# Editing a minibinder against a Paenibacillus DUF3048 domain

The target is the DUF3048 C-terminal domain-containing protein from an unclassified Paenibacillus.

Target sequence: MPGYLFNNPDYIPADGEKAAEFSINYLLKSYKVDYKYDTKRQTYQRYVNDKPHLDLNNDNPVEAANVMVIGADHKVLDDVGRLQIDVELGGEALLFQRGQVTQGRWSREPGDVIRFVRDGKEELMYPGITHILVVPNAPSFSSHVVYGGADGTT

Starting binder: PLRVKLPKLAPGVSLFLPVPDPDGDIKDITLSVPEDSDDPDDVEIEVLLDADHTVEVERDDDGDYEVTIS

The two are predicted to dock like this:
């Protein structure tokens, strides 16, 4: 099964755009997701509705070394719940790792996993858990993600 | 019932997909493959919300997951 290539865990680009926290806005009332980077753990802590997200099996806080936010078209096919999400065509993406954010795209070959690409090259993941957060492209990808701790201008 | 196709995941990856359902609830779908798994069929599916649900998972020829929540 194909997987990701991993970066040196001690390498942190000097000129990376800082983003120590970010929020996902799914445009759903009563549903708020935030991630906050912990420099000692080198992971992001996930929060849902301002409460730490806990693993249902062991009550430990859910955390990730890498968080990839991908824009994918959502198409409601009928009123009874059939939902099509485009996981093949690629789209806009953000990659959060080591307190930094990279802007790029996601892509996927048939039978492969989703990969984060910038400037025609797949970005490396840091060792550890990766979270993939799927957001709609409507009304725009950027309307679904806000990050702080750095100037978030595009 | 909610039916969605989700991508094949690498070991150590969790995919999060909150969707509204017609009853006004949110199905907060999480699909995870354990970090030490060599088997993509070891996927765990969690629906975090307010009502009892039945979850069915099938794999297609490309290894993607067809998830049905009812």
């Amino acid at each position: 099964m194909p997987g990701y290539l991993f970066n040196n865990p001690d390498y942190i680009p000097a000129d990376g755009e800082k983003a120590a926290e970010f929020s996902i806005n799914y445009l759903l009332k009563s549903y708020k997701v935030d991630y906050k980077y912990d420099t000692k753990r080198q992971t992001y802590q996930r929060y849902v509705n301002d409460k730490p997200h806990l693993d249902l099996n062991n009550d430990n806080p859910v955390e990730a070394a890498n968080v990839m936010v991908i824009g994918a078209d959502h198409k409601v096919l009928d009123d009874v719940g059939r939902l099509q999400i485009d996981v093949e065509l690629g789209g806009e993406a953000l990659l959060f790792q080591r307190g930094q954010v990279t802007q790029g795209r996601w892509s996927r070959e048939p039978g492969d996993v989703i990969r984060f690409v910038r400037d025609g090259k797949e970005e490396l993941m840091y060792p550890g858990i990766t979270h993939i957060l799927v957001v709609p492209n409507a009304p725009s990808f950027s309307s679904h993600v806000v990050y702080g701790g750095a100037d978030g201008t595009t | 019932p909610l039916r969605v196709k989700l991508p094949k995941l690498a070991p150590g990856v969790s995919l999060f997909l909150p969707v509204p359902d017609p009853d006004g609830d949110i199905k907060d779908i999480t699909l995870s493959v354990p970090e030490d798994s060599d088997d993509p069929d070891d996927v765990e599916i969690e629906v975090l919300l307010d009502a009892d649900h039945t979850v069915e998972v099938e794999r297609d020829d490309d290894g993607d997951y067809e998830v049905t929540i009812s």

All structures and outcomes here were predicted rather than measured, and real binding may differ.

## 1. K8R, A10G, F16I, P20T

With K8R, A10G, F16I and P20T, predicted binding held about steady against the starting design, which remained the current lead. On the binder's second strand, Ile16 touched the target's Arg46, His131 and Leu133 as phenylalanine had, though the backbone hydrogen bond to Val134 disappeared. In the preceding loop, Arg8 kept its bond to the target's Gly111, while Gly10 let go of Tyr4. Thr20 lost target Leu28, but a new salt bridge from binder Asp28 to target Arg46 may have compensated.

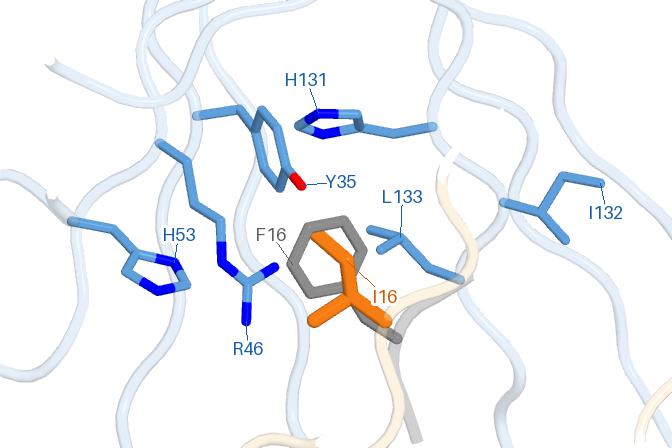
F16I near Arg46, His131 and Leu133, with the old side chain gray, the new one orange and target residues blue. Dashes in these pictures mark polar contacts in a single prediction; the discussion ignores those that don't recur across predictions.

## 2. L9Y, V13Y, P18I, D64E

In the L9Y, V13Y, P18I and D64E mutant, the modelled interaction was greatly weakened. Previously, binder Val13 had rested against the target's Tyr4 and Ile132, Pro18 against Tyr26 and Tyr31, and Asp64 had paired with Arg108. The larger side chains may have crowded the interface, but the mutant could not be placed reliably on the target, so the cause stayed unclear.

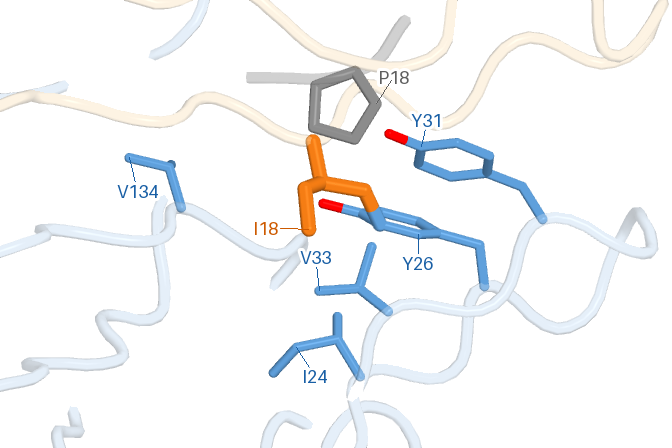
P18I with the target's Tyr26, Tyr31 and Val134.

## 3. P18G, L48M

P18G and L48M left predicted binding about where it was, and neither was kept. Glycine gave up proline's contact with the target's Tyr26 and Tyr31, while loop residue 48 moved from the target's Leu56 to Tyr31 and Val48. Either the proline contributed little or the new contacts offset its loss.

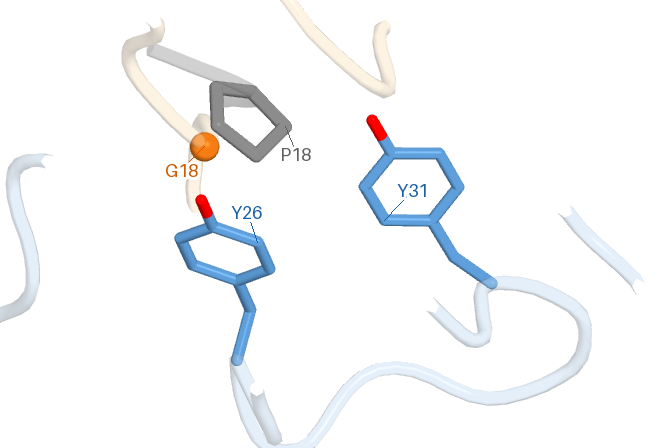
P18G beside the target's Tyr26 and Tyr31.

## 4. F16E, L17T, T30W

With F16E, L17T and T30W, the binder was predicted to rank above the current lead, and it took over. Glu16 replaced a nonpolar contact with a salt bridge to the target's Arg46 and hydrogen bonds to Tyr26 and Tyr31, partners well suited to a carboxylate. Thr17 preserved leucine's contacts with target Ile85 and Val134.

On the third strand, Trp30 reached the target's Arg46 and His131, both formerly touched by Phe16, whereas threonine had made no lasting contact. The pair may have divided the work, with glutamate supplying charge and tryptophan covering the surface.

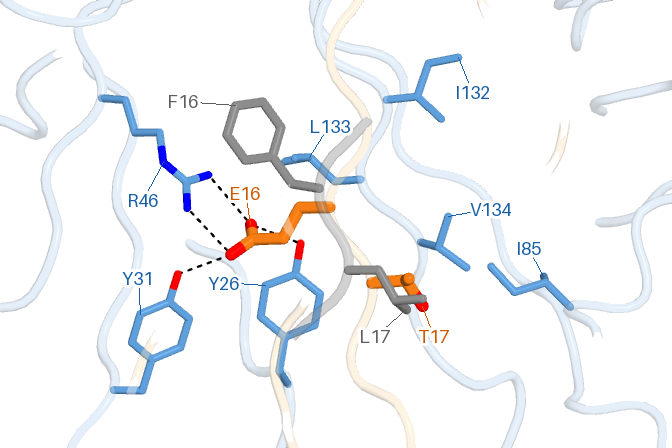
F16E and L17T among the target's Tyr26, Tyr31, Arg46, Ile85 and Val134.

## 5. L2M, K5R, E16R, P18A

The mutant carrying L2M, K5R, E16R and P18A underperformed the current lead in predicted binding. Arg16 still hydrogen-bonded to the target's Tyr26 and Tyr31, but put a positive charge beside Arg46, a plausible cause of the decline. Ala18 lost a backbone bond to target His74. On the first strand, Met2 stayed peripheral, and Arg5 paired with the target's Glu88 while approaching the like-charged Arg108.

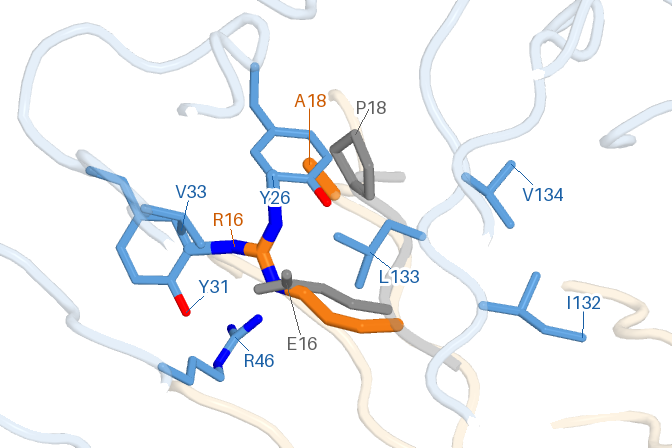
E16R and P18A near the target's Tyr26, Tyr31 and Arg46.

## 6. S14A, P20F, L48V

After S14A, P20F and L48V, computed binding was essentially unchanged, as was the current lead. Ala14 bonded to the target's Thr130 and Ile132 through its backbone, so serine's hydroxyl appeared dispensable. Phe20 stayed against target His74 but traded Leu83 for Pro136, and the binder's Val48 touched target Tyr31 just as leucine had.

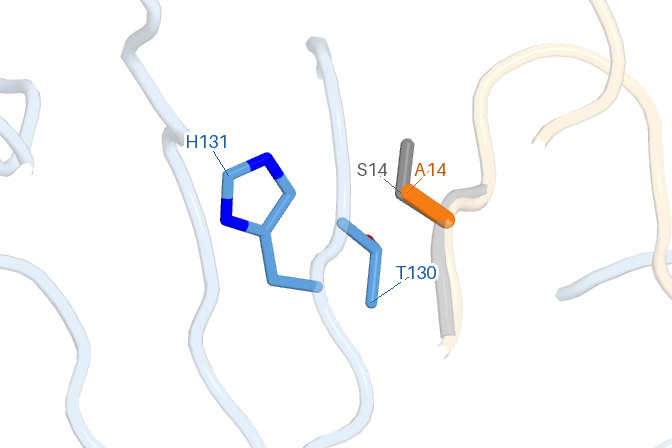
S14A beside the target's Thr130 and His131.

## 7. R3K, E16R, E46R

In the R3K, E16R and E46R mutant, the predicted interaction was weakened. Arg16 again faced the target's Arg46, and this time also lost the hydrogen bonds to Tyr26 and Tyr31. Lys3 kept its backbone bond to target Leu83, while position 46 on the binder's fourth strand lost target Leu56. A second decline with E16R strengthened the case against positive charge there, without isolating it.

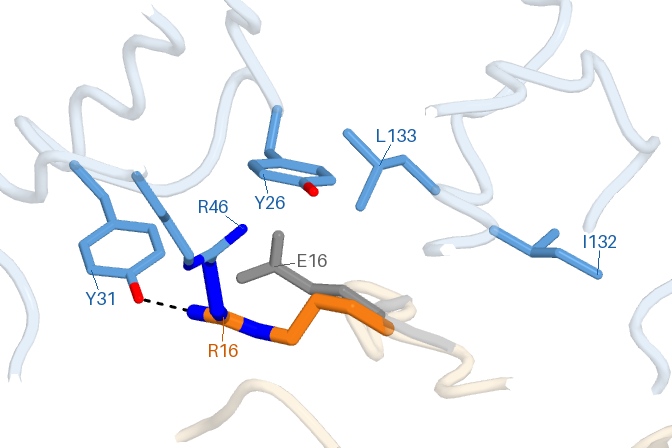
E16R with the target's Tyr26, Tyr31 and Arg46.

## 8. S14A, P18E, P20F, D28N

S14A, P18E, P20F and D28N raised predicted binding, and this mutant became the current lead. Glu18 added hydrogen bonds to the backbone of the target's Leu27 and Leu28, a loop whose amide groups could suit a carboxylate. Phe20 lay against target His74, Val76 and Leu83. Ala14 kept the strand pairing, and Asn28 still touched target Tyr31, though without aspartate's hydrogen bond.

S14A and P20F had made little difference in mutant 6, so the gain probably involved P18E, D28N or the combination.

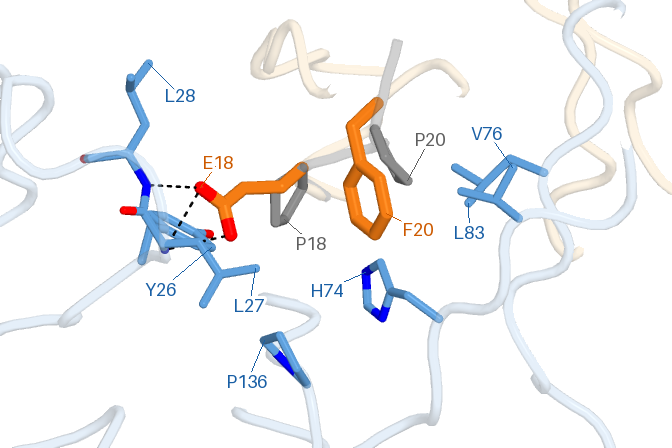
P18E and P20F near the target's Leu27, Leu28, His74, Val76 and Leu83.

## 9. G12E, W30M

With G12E and W30M, the binder was expected to rank below the current lead. Trp30 had by now spanned the target's Arg46, His53, Val62 and His131, and methionine retained only Arg46. A flexible chain seemed a poor substitute for the broad ring. Glu12 kept the backbone bond to target Thr130, although replacing glycine may have had its own cost.

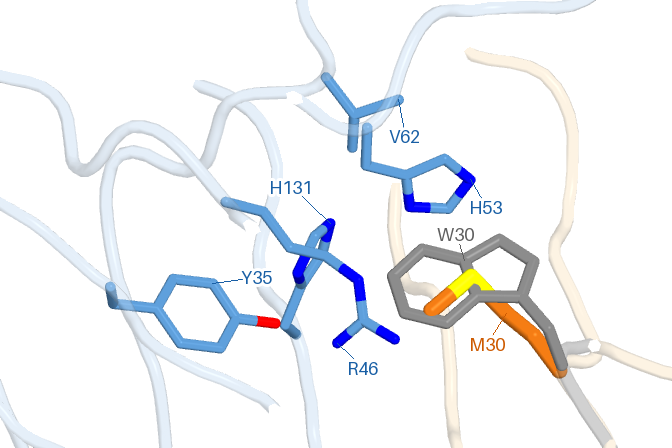
W30M among the target's Arg46, His53, Val62 and His131.

## 10. A10L, V55P

Carrying A10L and V55P, the binder outperformed the current lead in the prediction, and both edits were kept. Alanine had only grazed the target's N-terminal loop, whereas Leu10 settled against Gly3, Tyr4 and Val113. That added nonpolar contact was the most visible explanation. Position 55, on the fifth strand, stayed off the target, though proline could have acted through the binder's fold.

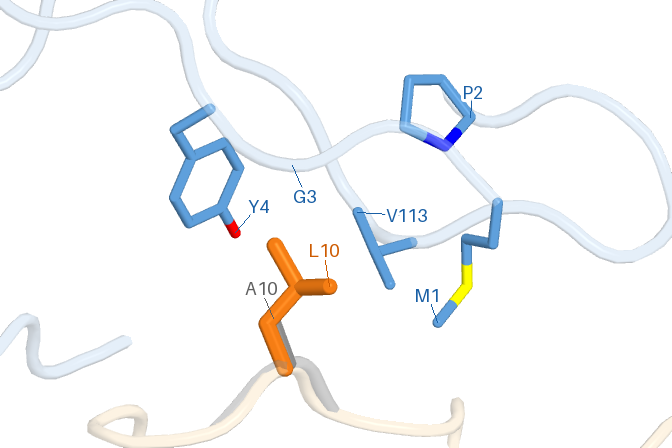
A10L beside the target's Gly3, Tyr4 and Val113.

## 11. L10P, E16F

Under L10P and E16F, modelled binding deteriorated relative to the current lead. Pro10 touched the same target residues as leucine. Phe16 returned to the target's Arg46, His131 and Leu133, giving up the salt bridge and the bonds to Tyr26 and Tyr31. Binder Trp30 also lost target Arg46 and His53, suggesting that the two rings competed for one surface.

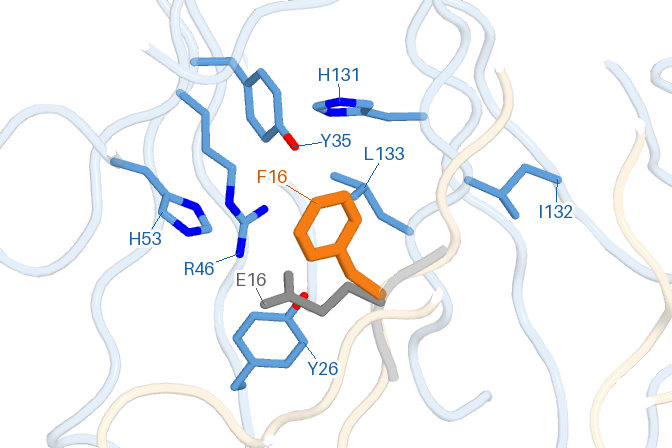
E16F near the target's Arg46, His53, His131 and Leu133.

## 12. V4L, G12W

In the V4L and G12W mutant, the predicted interaction was sharply weakened. Leu4 kept valine's contacts with the target's Leu83 and Ile85, and Trp12 added Ile129 while remaining bonded to Thr130. Farther along, binder Thr17 and Glu18 lost their hydrogen bonds to target His74. Extra bulk may have shifted the strand, but the contacts did not explain so large a drop.

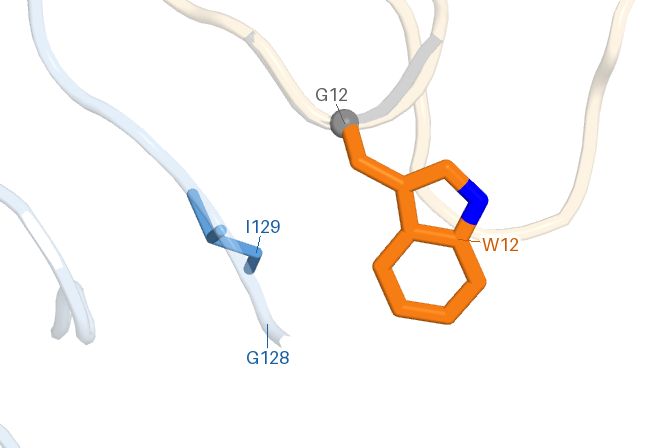
G12W beside the target's Gly128 and Ile129.

## 13. P7G, A14Q, F20Y, E44V

P7G, A14Q, F20Y and E44V sent predicted binding far down. Loop residue Pro7 had nestled among the target's Val87, Arg108 and Ile114, where glycine offered almost nothing. Tyr20 retained target Leu27 but lost His74, Val76 and Leu83, perhaps because its hydroxyl fitted poorly there. Val44 could not replace glutamate's hydrogen bond to target Asn57. Gln14 gained a bond to target His131, evidently too little to rescue the set.

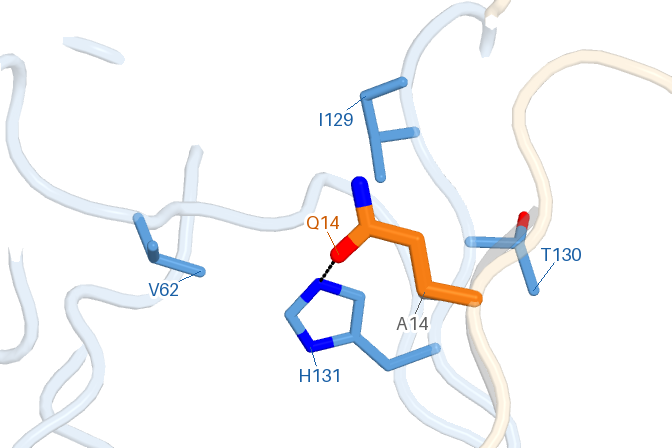
A14Q near the target's Ile129, Thr130 and His131.

## 14. P7R, D64G

With P7R and D64G, the binder likely ranked below the current lead. Arg7 formed a salt bridge with the target's Glu88, but left Ile114 and sat close to the positive Arg108. Gly64, on the sixth strand, removed the binder's salt bridge to that same arginine, so both edits plausibly worsened the local charge balance. Binder Val4 also slipped off target Leu83 and Ile85.

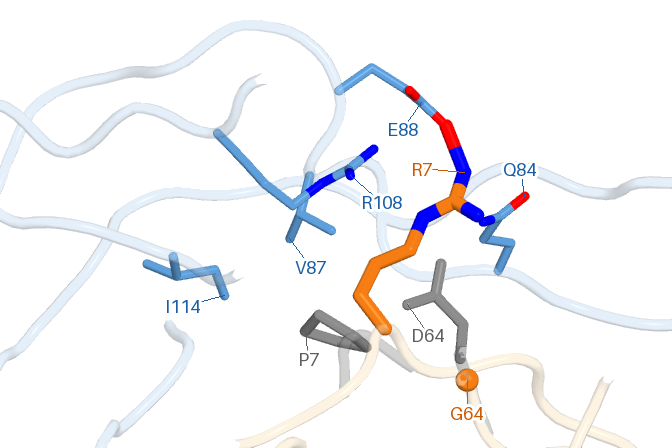
P7R and D64G around the target's Glu88, Arg108 and Ile114.

## 15. P1E, L10G, P55V

The mutant with P1E, L10G and P55V fell short of the current lead in computed binding. Gly10 lost the target's Gly3 and Tyr4 and only brushed Val113. Position 1 remained marginal and position 55 out of contact. This fitted a role for leucine's bulk, but Pro55 was removed too, so their contributions stayed entangled.

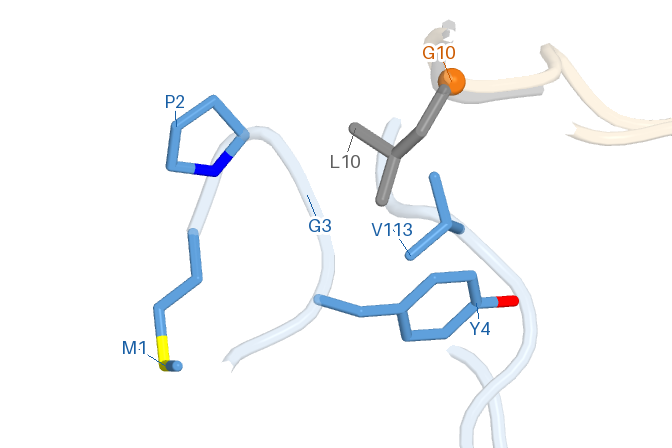
L10G with the target's Gly3, Tyr4 and Val113.

## 16. K8W, L10S, E18Q, E44Y

Following K8W, L10S, E18Q and E44Y, predicted binding declined. Trp8 lost lysine's hydrogen bond to the target's Gly111, Ser10 made only glancing contact near Tyr4, and Tyr44 lost the bond to Asn57. Gln18 still bonded to the backbone of target Leu27 and Leu28, though no longer to His74, so that loop could accept a neutral partner. The cost may have been spread across several sites.

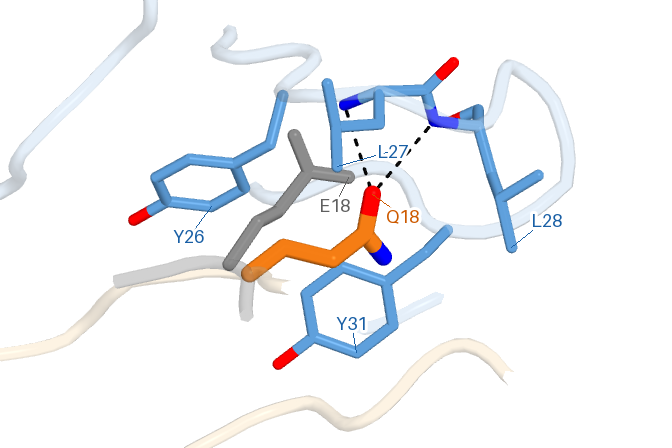
E18Q beside the target's Tyr26, Leu27 and Leu28.

## 17. P7R, E16Q

In the P7R and E16Q mutant, the modelled interaction was much weakened. Gln16 hydrogen-bonded to the target's Tyr26 and Arg46, but lost Tyr31 and could not form a salt bridge. Since glutamine is close to glutamate in shape, charge probably mattered. Arg7 shared the suspicion, having left the target's Val87 and Ile114 while again pairing with Glu88 beside the like-charged Arg108.

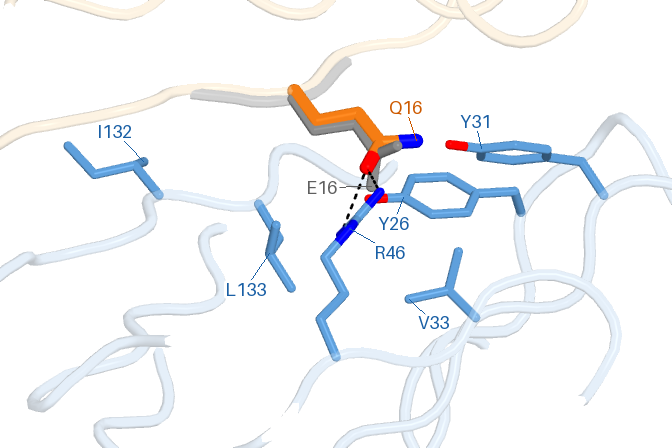
E16Q near the target's Tyr26, Tyr31 and Arg46.

## 18. E16R, F20M, I26M

E16R, F20M and I26M brought predicted binding far below the current lead. Arg16 once more confronted the target's Arg46 and lost the tyrosine hydrogen bonds. Met20 held none of phenylalanine's contacts with target Leu27, His74, Val76 and Leu83. On the third strand, Met26 touched target Leu27 and Leu28 as isoleucine had, making the other edits likelier causes.

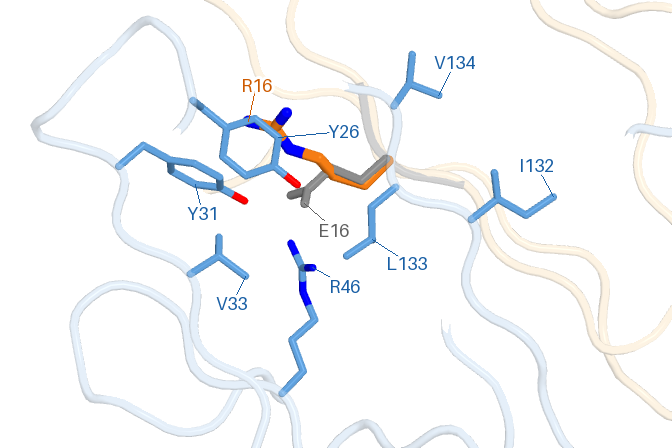
E16R among the target's Tyr26, Tyr31 and Arg46.

## What the predictions favor

The best design was mutant 10, predicted to bind far better than the start. It carried A10L, S14A, F16E, L17T, P18E, P20F, D28N, T30W and V55P.

Final binder: PLRVKLPKLLPGVALETEVFDPDGDIKNIWLSVPEDSDDPDDVEIEVLLDADHTPEVERDDDGDYEVTIS

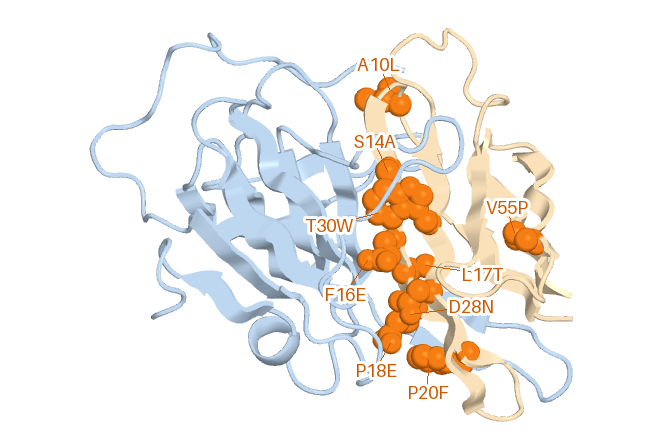
The final complex, with the target pale blue, the binder pale orange and side chains that differ from the start as orange spheres.

Because edits always came in groups, each preference is an inference. The modelled interface rested on backbone pairing, from binder positions 12, 14 and 16 to the target's Thr130, Ile132 and Val134, and from position 3 to Gly81 and Leu83. Nonpolar Val4, Val13 and Leu15 on the binder lined these stretches, and a small side chain sufficed at 14.

The predictions most consistently favored glutamate at binder position 16, facing the target's Arg46, Tyr26 and Tyr31, with a broad tryptophan at 30 alongside. They also favored glutamate at 18 for the target's Leu27–Leu28 backbone, together with phenylalanine at 20 against His74, Val76 and Leu83. At the other end, they preferred leucine at binder position 10 near target Tyr4, and compact proline at 7 with acidic aspartate at 64 near target Arg108.

They argued against positive charge at binder positions 7 and 16, losing the acid at 16, enlarging Gly12, and shrinking the side chains at 10 and 30.